# Recognition of a bacterial aspartate kinase by a minibinder

A phenylalanine on a strand of a bacterial aspartate kinase offered a partner two things at once: a backbone for hydrogen bonding and an aromatic ring for packing. A 63-residue minibinder was varied against the site around it.

Target sequence: MTDPQKIETGGLIYKGHISMVGLIGIPTQPGIGGRYFSHLAEADIHVELIVNLFDGDKYDHILVCVDRDNFDATLEITQKIHEMVGSQSIIHDRNVALVCISSLDFEESQVIAGHMFKTLGDNDINILGISSSVSSVTCMIEDKDLDKALFELRQAFIL

Starting binder: MMRSYLFDRESARKVKRKYPKLRQGDEFIYKGRRYIVASIRYEDDDPDDPDSVESILAQELPN

Structure prediction before any mutation:
Amino acid sequence: MTDPQKIETGGLIYKGHISMVGLIGIPTQPGIGGRYFSHLAEADIHVELIVNLFDGDKYDHILVCVDRDNFDATLEITQKIHEMVGSQSIIHDRNVALVCISSLDFEESQVIAGHMFKTLGDNDINILGISSSVSSVTCMIEDKDLDKALFELRQAFIL
Amino acid sequence: MMRSYLFDRESARKVKRKYPKLRQGDEFIYKGRRYIVASIRYEDDDPDDPDSVESILAQELPN
Repeated sequence: MTDPQKIETGGLIYKGHISMVGLIGIPTQPGIGGRYFSHLAEADIHVELIVNLFDGDKYDHILVCVDRDNFDATLEITQKIHEMVGSQSIIHDRNVALVCISSLDFEESQVIAGHMFKTLGDNDINILGISSSVSSVTCMIEDKDLDKALFELRQAFIL
Repeated sequence: MMRSYLFDRESARKVKRKYPKLRQGDEFIYKGRRYIVASIRYEDDDPDDPDSVESILAQELPN
């Protein structure tokens, strides 16, 4: 159970000046993700973050975060993949940011995740995507919310 | 690795009906698996009406 005060962590990192593009409702077929990432790599588009979201047994969703300068190119490639594989739709947000908290002395990143999500939610910061590992929790948010997110997260955690 | 899930309108409404006060950061159970809410999107900006929920983004927790 988390201490209602501050939680110790291994630090906070963030990245602004990025964009998100996502394929929604991808059929469960082997190799679609690899094909998508291969097309991005062929265009020399560096992917800052990949978010895989599951939607029951039939569909996956893939969100990618790229440098904002690559938004238009990423969207164009994503449109091609969308048409080729028959995904349901494309989503995008030109102006997003990433905030990541690493764990220190905690065995479960879920404790950090819960506190992080609650802190952001209590401050009206919508979470657009999440990526978690055993040692870190990363949230994708609107770029306009980055400064508030950093301020509030620095108050909520021992960084 | 714990997976993230996007609960569509149908499944999100089922969750919200069972957990009407569900908020970002809260835990819930769906079909025998534990989740923690990352965000809830509402169609009508009424978080207490389960029929206003459009989707739930959640992270699965280990059992």

All structures and outcomes were computational predictions, not measurements.

That phenylalanine, target Phe54, paired with the backbone of binder Ser4 and Leu6. The binder's third and fourth strands covered a hydrophobic patch formed by target Phe117, Ile127 and Ile130. Each variant was made from, and compared with, the best binder so far, called the incumbent.

## 1. Gln59→Met

The Gln59→Met variant was predicted to bind more strongly than the starting design and became the incumbent. On the fourth strand, glutamine had touched target Ile130 and hydrogen-bonded to Ser132. Methionine packed against both and reached target Phe117, suggesting that nonpolar coverage outweighed the hydrogen bond. Binder Met2 also gained contacts.

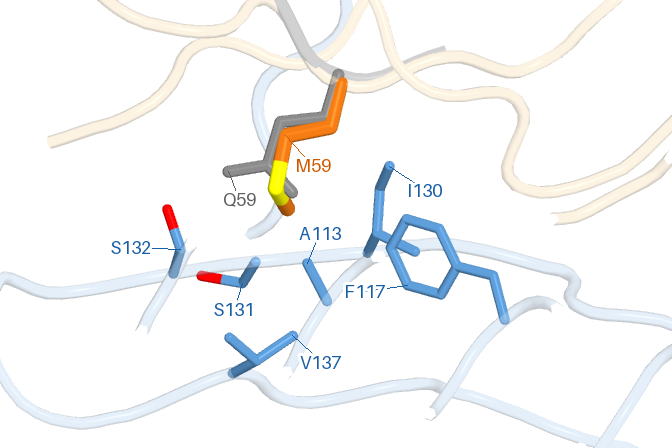
Gln59→Met beside target Phe117, Ile130 and Ser132, with the old side chain gray, the new one orange and target residues blue. These views use one predicted model apiece and draw its polar contacts as dashes; the text counts only contacts that most of the models share.

## 2. Ala38→Val

The model suggested that Ala38→Val lowered affinity. Either third-strand residue touched target Phe117, Ile127 and Ile130, but with valine, binder Ser4 lost its hold on target Ile130. The branched side chain may have shifted the fit more than new contacts elsewhere could repay.

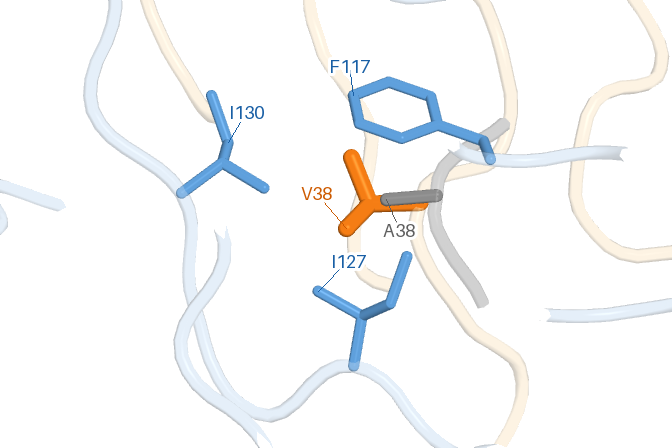
Ala38→Val beside target Phe117, Ile127 and Ile130.

## 3. Pro62→Glu

The predicted affinity of the Pro62→Glu variant came out about even with the incumbent's, so proline stayed. This loop position traded packing against target Gln110 for a backbone hydrogen bond to it and contact with target Phe106, apparently an equal exchange.

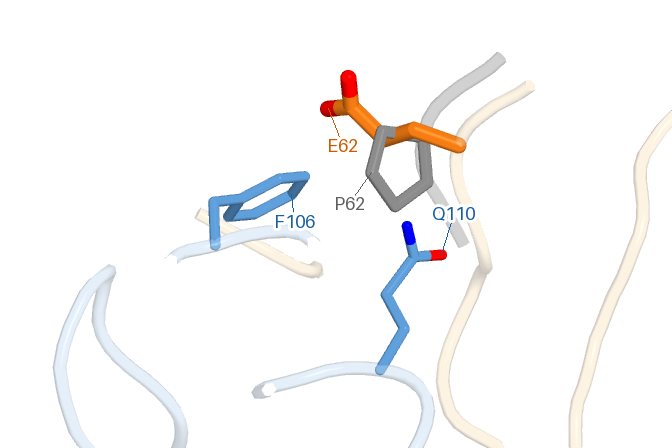
Pro62→Glu beside target Phe106 and Gln110.

## 4. Tyr5→Ser

Carrying Tyr5→Ser, the binder was expected to be weaker than the incumbent. The first-strand tyrosine had rested against target Phe54, which serine scarcely reached. Lost aromatic packing was the likely cost.

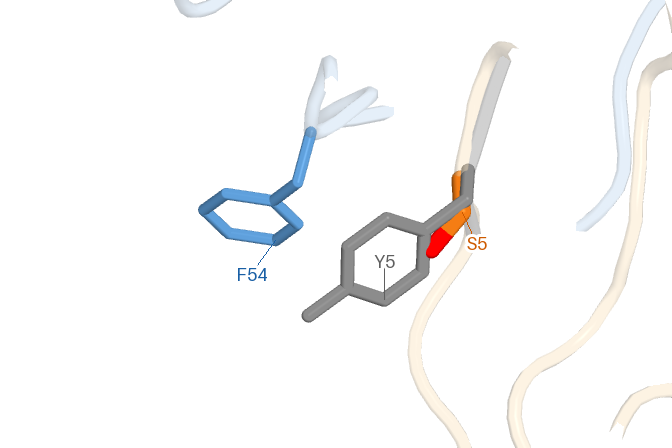
Tyr5→Ser beside target Phe54.

## 5. Ala58→Pro

The prediction for Ala58→Pro was much worse binding. Alanine had only grazed target Ile130, but with proline, neighbouring binder Leu57 lost target Ile127 and Gly129. Proline restricts the backbone and lacks an amide hydrogen, so it probably distorted the fourth strand.

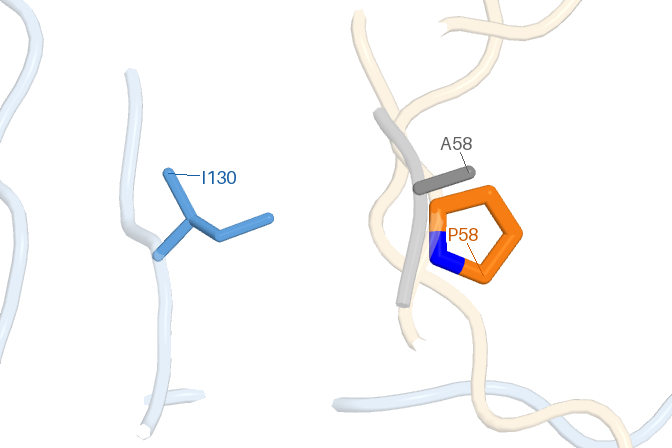
Ala58→Pro beside target Ile130.

## 6. Gln24→Leu + Pro62→Tyr

The Gln24→Leu + Pro62→Tyr variant was modelled as a far weaker binder. In one loop, leucine forfeited glutamine's hydrogen bond to the backbone of target Phe117; in the other, tyrosine made the contacts glutamate had made. Binder Ser39 also lost its hydrogen bond to target Ile127. Neither substitution could be blamed alone.

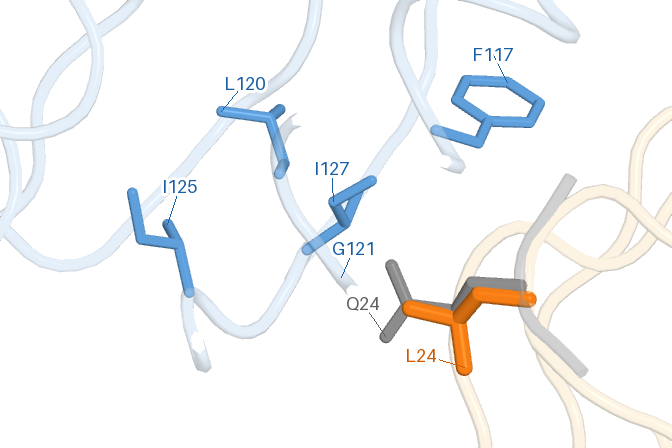
Gln24→Leu beside target Phe117, Gly121 and Ile127.

## 7. Ser4→Ala + Pro62→Lys

The model suggested that Ser4→Ala + Pro62→Lys raised affinity, and both were carried forward. Alanine preserved the first strand's pairing with target Phe54 and packing against Ile130, while shedding serine's hydrogen bond to the latter. Lysine formed a backbone hydrogen bond to target Gln110. A methyl group may have suited the nonpolar surroundings, but the two contributions were not separated.

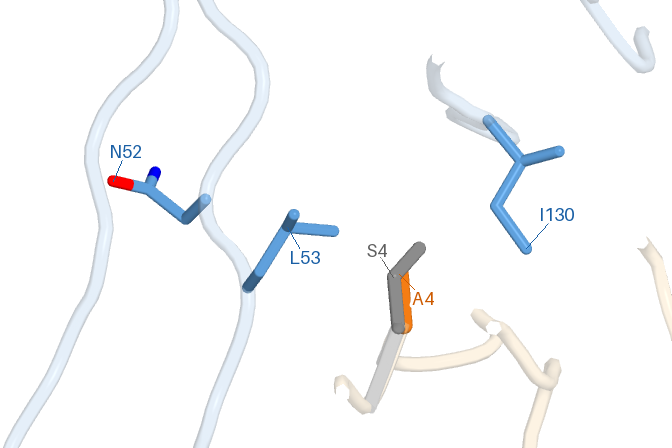
Ser4→Ala beside target Asn52, Leu53 and Ile130.

## 8. Leu6→Gly

The computed affinity of the Leu6→Gly variant fell far behind. Backbone pairing with target Phe54 survived, but packing against target Leu53 and His61 vanished. Glycine's flexibility may also have loosened the first strand.

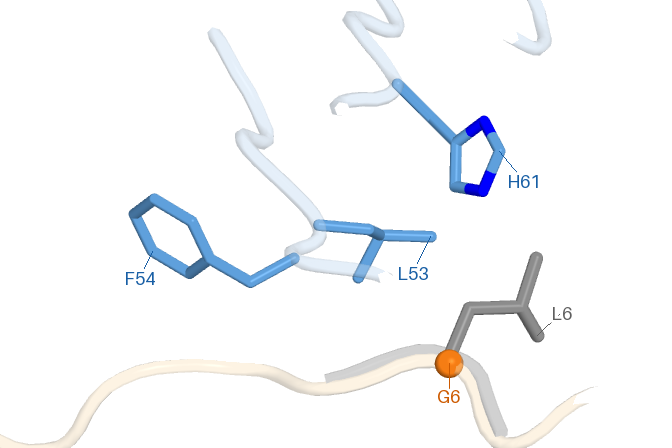
Leu6→Gly beside target Leu53, Phe54 and His61.

## 9. Ala4→Leu + Lys62→Thr

Carrying Ala4→Leu + Lys62→Thr, the binder was predicted to be much weaker. Leucine reached target Leu53, and threonine added a hydrogen bond to target Gln110. However, binder Leu6 lost target Leu53, and binder Met2 lost contacts with target Phe106 and Ser132. Crowding at position 4 was plausible, though not tested alone.

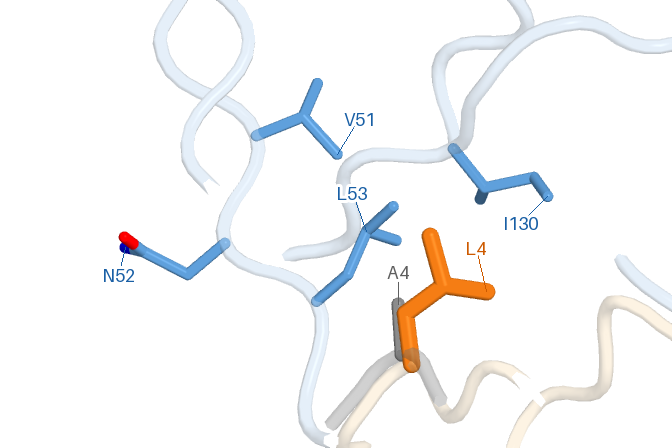
Ala4→Leu beside target Leu53 and Ile130.

## 10. Gln24→Ser

For Gln24→Ser, the prediction was better binding, and this variant became the incumbent. Serine gave up the hydrogen bond to target Phe117 and only brushed its helix, while binder Arg23 gained a salt bridge with target Asp122. The shorter side chain may have let the loop settle more comfortably.

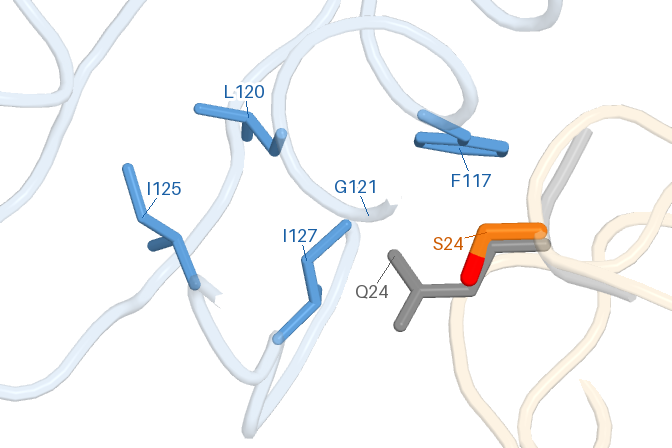
Gln24→Ser beside target Phe117, Gly121 and Ile127.

## 11. Gln59's successor: Met59→Leu

The Met59→Leu variant was about equal to the incumbent in predicted binding, and methionine stayed. Leucine lost target Ser132 but still covered Phe117 and Ile130, which appeared to be the main task of this position.

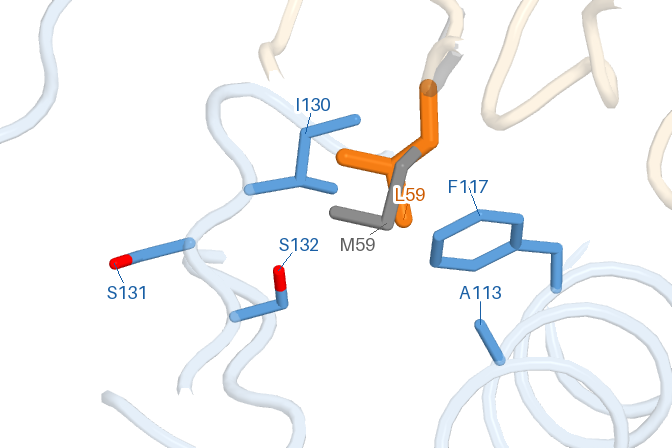
Met59→Leu beside target Phe117, Ile130 and Ser132.

## 12. Leu6→Ala + Leu61→Val

The model suggested that Leu6→Ala + Leu61→Val left affinity roughly where it was, and neither was retained. In the terminal loop, valine maintained contact with target Gln110. Alanine lost target His61 but, unlike glycine, still touched Leu53, so a small side chain seemed sufficient at position 6.

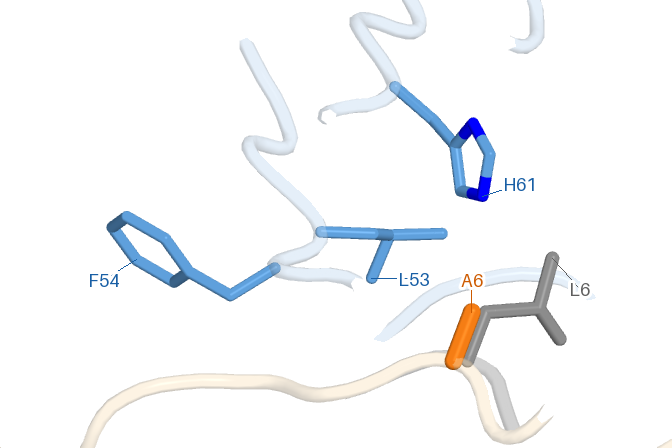
Leu6→Ala beside target Leu53, Phe54 and His61.

## 13. Gly25→Gln + Leu57→Met

The modelled affinity of the Gly25→Gln + Leu57→Met variant came out far behind. On the second strand, glutamine pressed against target Gly114 and Lys118, which glycine had hardly touched, and hydrogen-bonded to the former. Binder Ile36 lost target Gly114, and the new methionine missed target Ile127. Crowding at the helix or poorer fourth-strand packing could have been responsible.

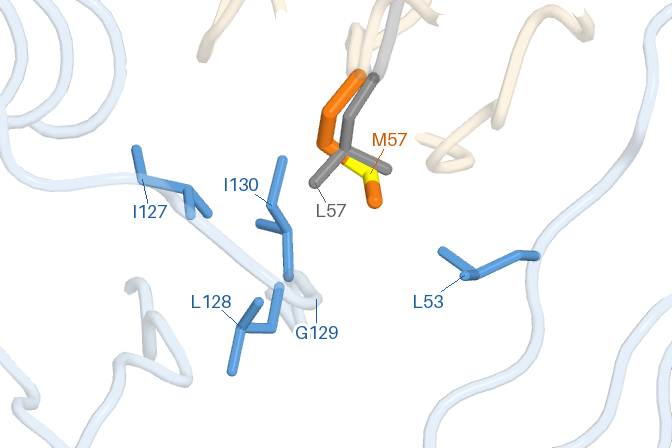
Leu57→Met beside target Leu53, Ile127, Gly129 and Ile130.

## 14. Tyr5→Phe

Carrying Tyr5→Phe, the binder was expected to bind much as before, so tyrosine remained. Both rings lay against target Phe54, implying that the hydroxyl contributed little.

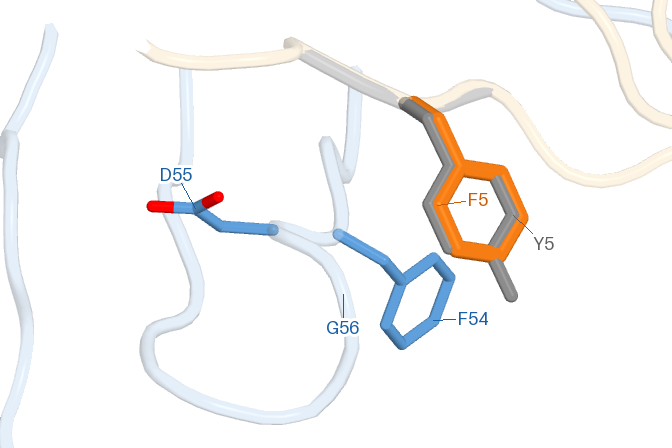
Tyr5→Phe beside target Phe54, Asp55 and Gly56.

## 15. Val37→Leu

For Val37→Leu, the prediction was essentially no change, and valine stayed. Both residues made only glancing contact with target Phe117, so extra bulk at this third-strand position apparently found little to cover.

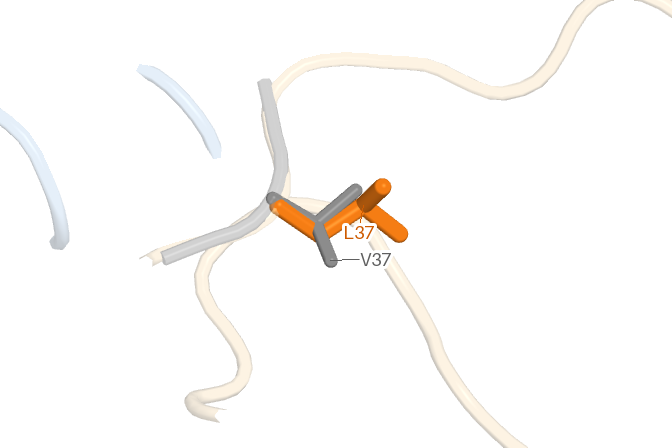
Val37→Leu, with no target residue close enough to be drawn.

## 16. Leu57→Asp

The Leu57→Asp variant was predicted to be a far weaker binder. Leucine had spanned target Leu53, Ile127, Gly129 and Ile130, whereas aspartate merely skimmed Ile127 and Leu128. A short, charged side chain is costly to strip of water and probably could not settle on this nonpolar surface.

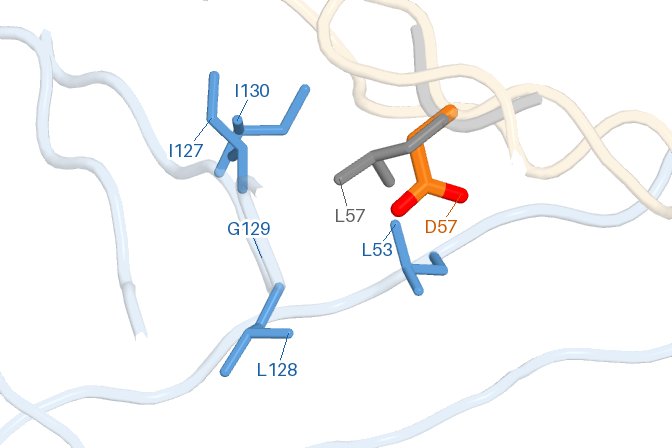
Leu57→Asp beside target Leu53, Ile127, Gly129 and Ile130.

## 17. Arg23→Ser

The model suggested that Arg23→Ser left affinity about the same, and the incumbent stood. The loop lost its salt bridge with target Asp122, and serine made no lasting contact. That bridge was therefore unlikely to explain the gain from Gln24→Ser, which the contacts left unexplained.

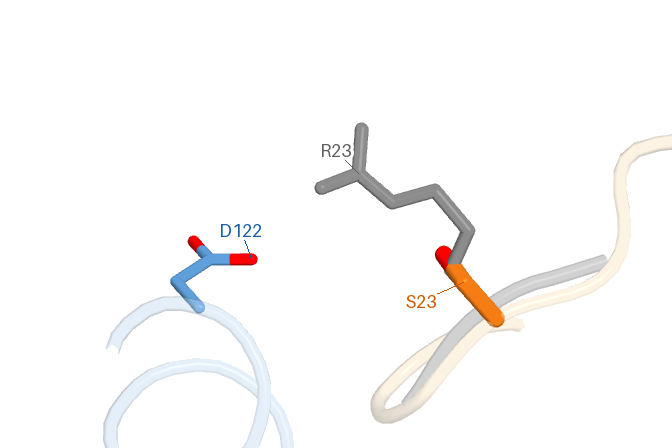
Arg23→Ser beside target Asp122.

## What the predictions favored

The best design carried Ser4→Ala + Gln24→Ser + Gln59→Met + Pro62→Lys. It was predicted to bind far better than the starting design, with a confidently modelled interface.

Final binder: MMRAYLFDRESARKVKRKYPKLRSGDEFIYKGRRYIVASIRYEDDDPDDPDSVESILAMELKN

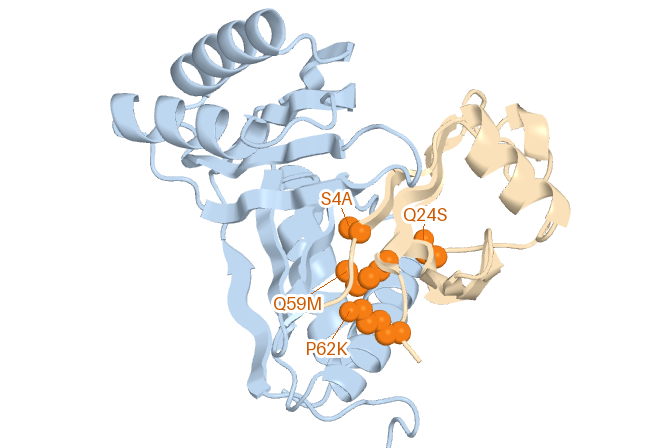
The final complex, with the target pale blue, the binder pale orange and side chains that differ from the start as orange spheres.

The predictions favored a strand paired with target Phe54, bearing a small residue at binder position 4, an aromatic ring at 5, and leucine or at least alanine at 6. Over target Phe117, Ile127 and Ile130, they favored closely fitted nonpolar side chains: alanine at binder position 38, leucine at 57, and methionine or leucine at 59. At the binder's rim, serine was preferred at 24, while 23 and 62 tolerated change.

They disfavored charge at binder position 57, proline at 58, glycine at 6, loss of the ring at 5 and added bulk at 38. Larger replacements at 4 and 25, and leucine at 24, were suspect, though tested only in pairs. Overall, fitted hydrophobic packing on intact strands appeared to matter more than additional hydrogen bonds or salt bridges.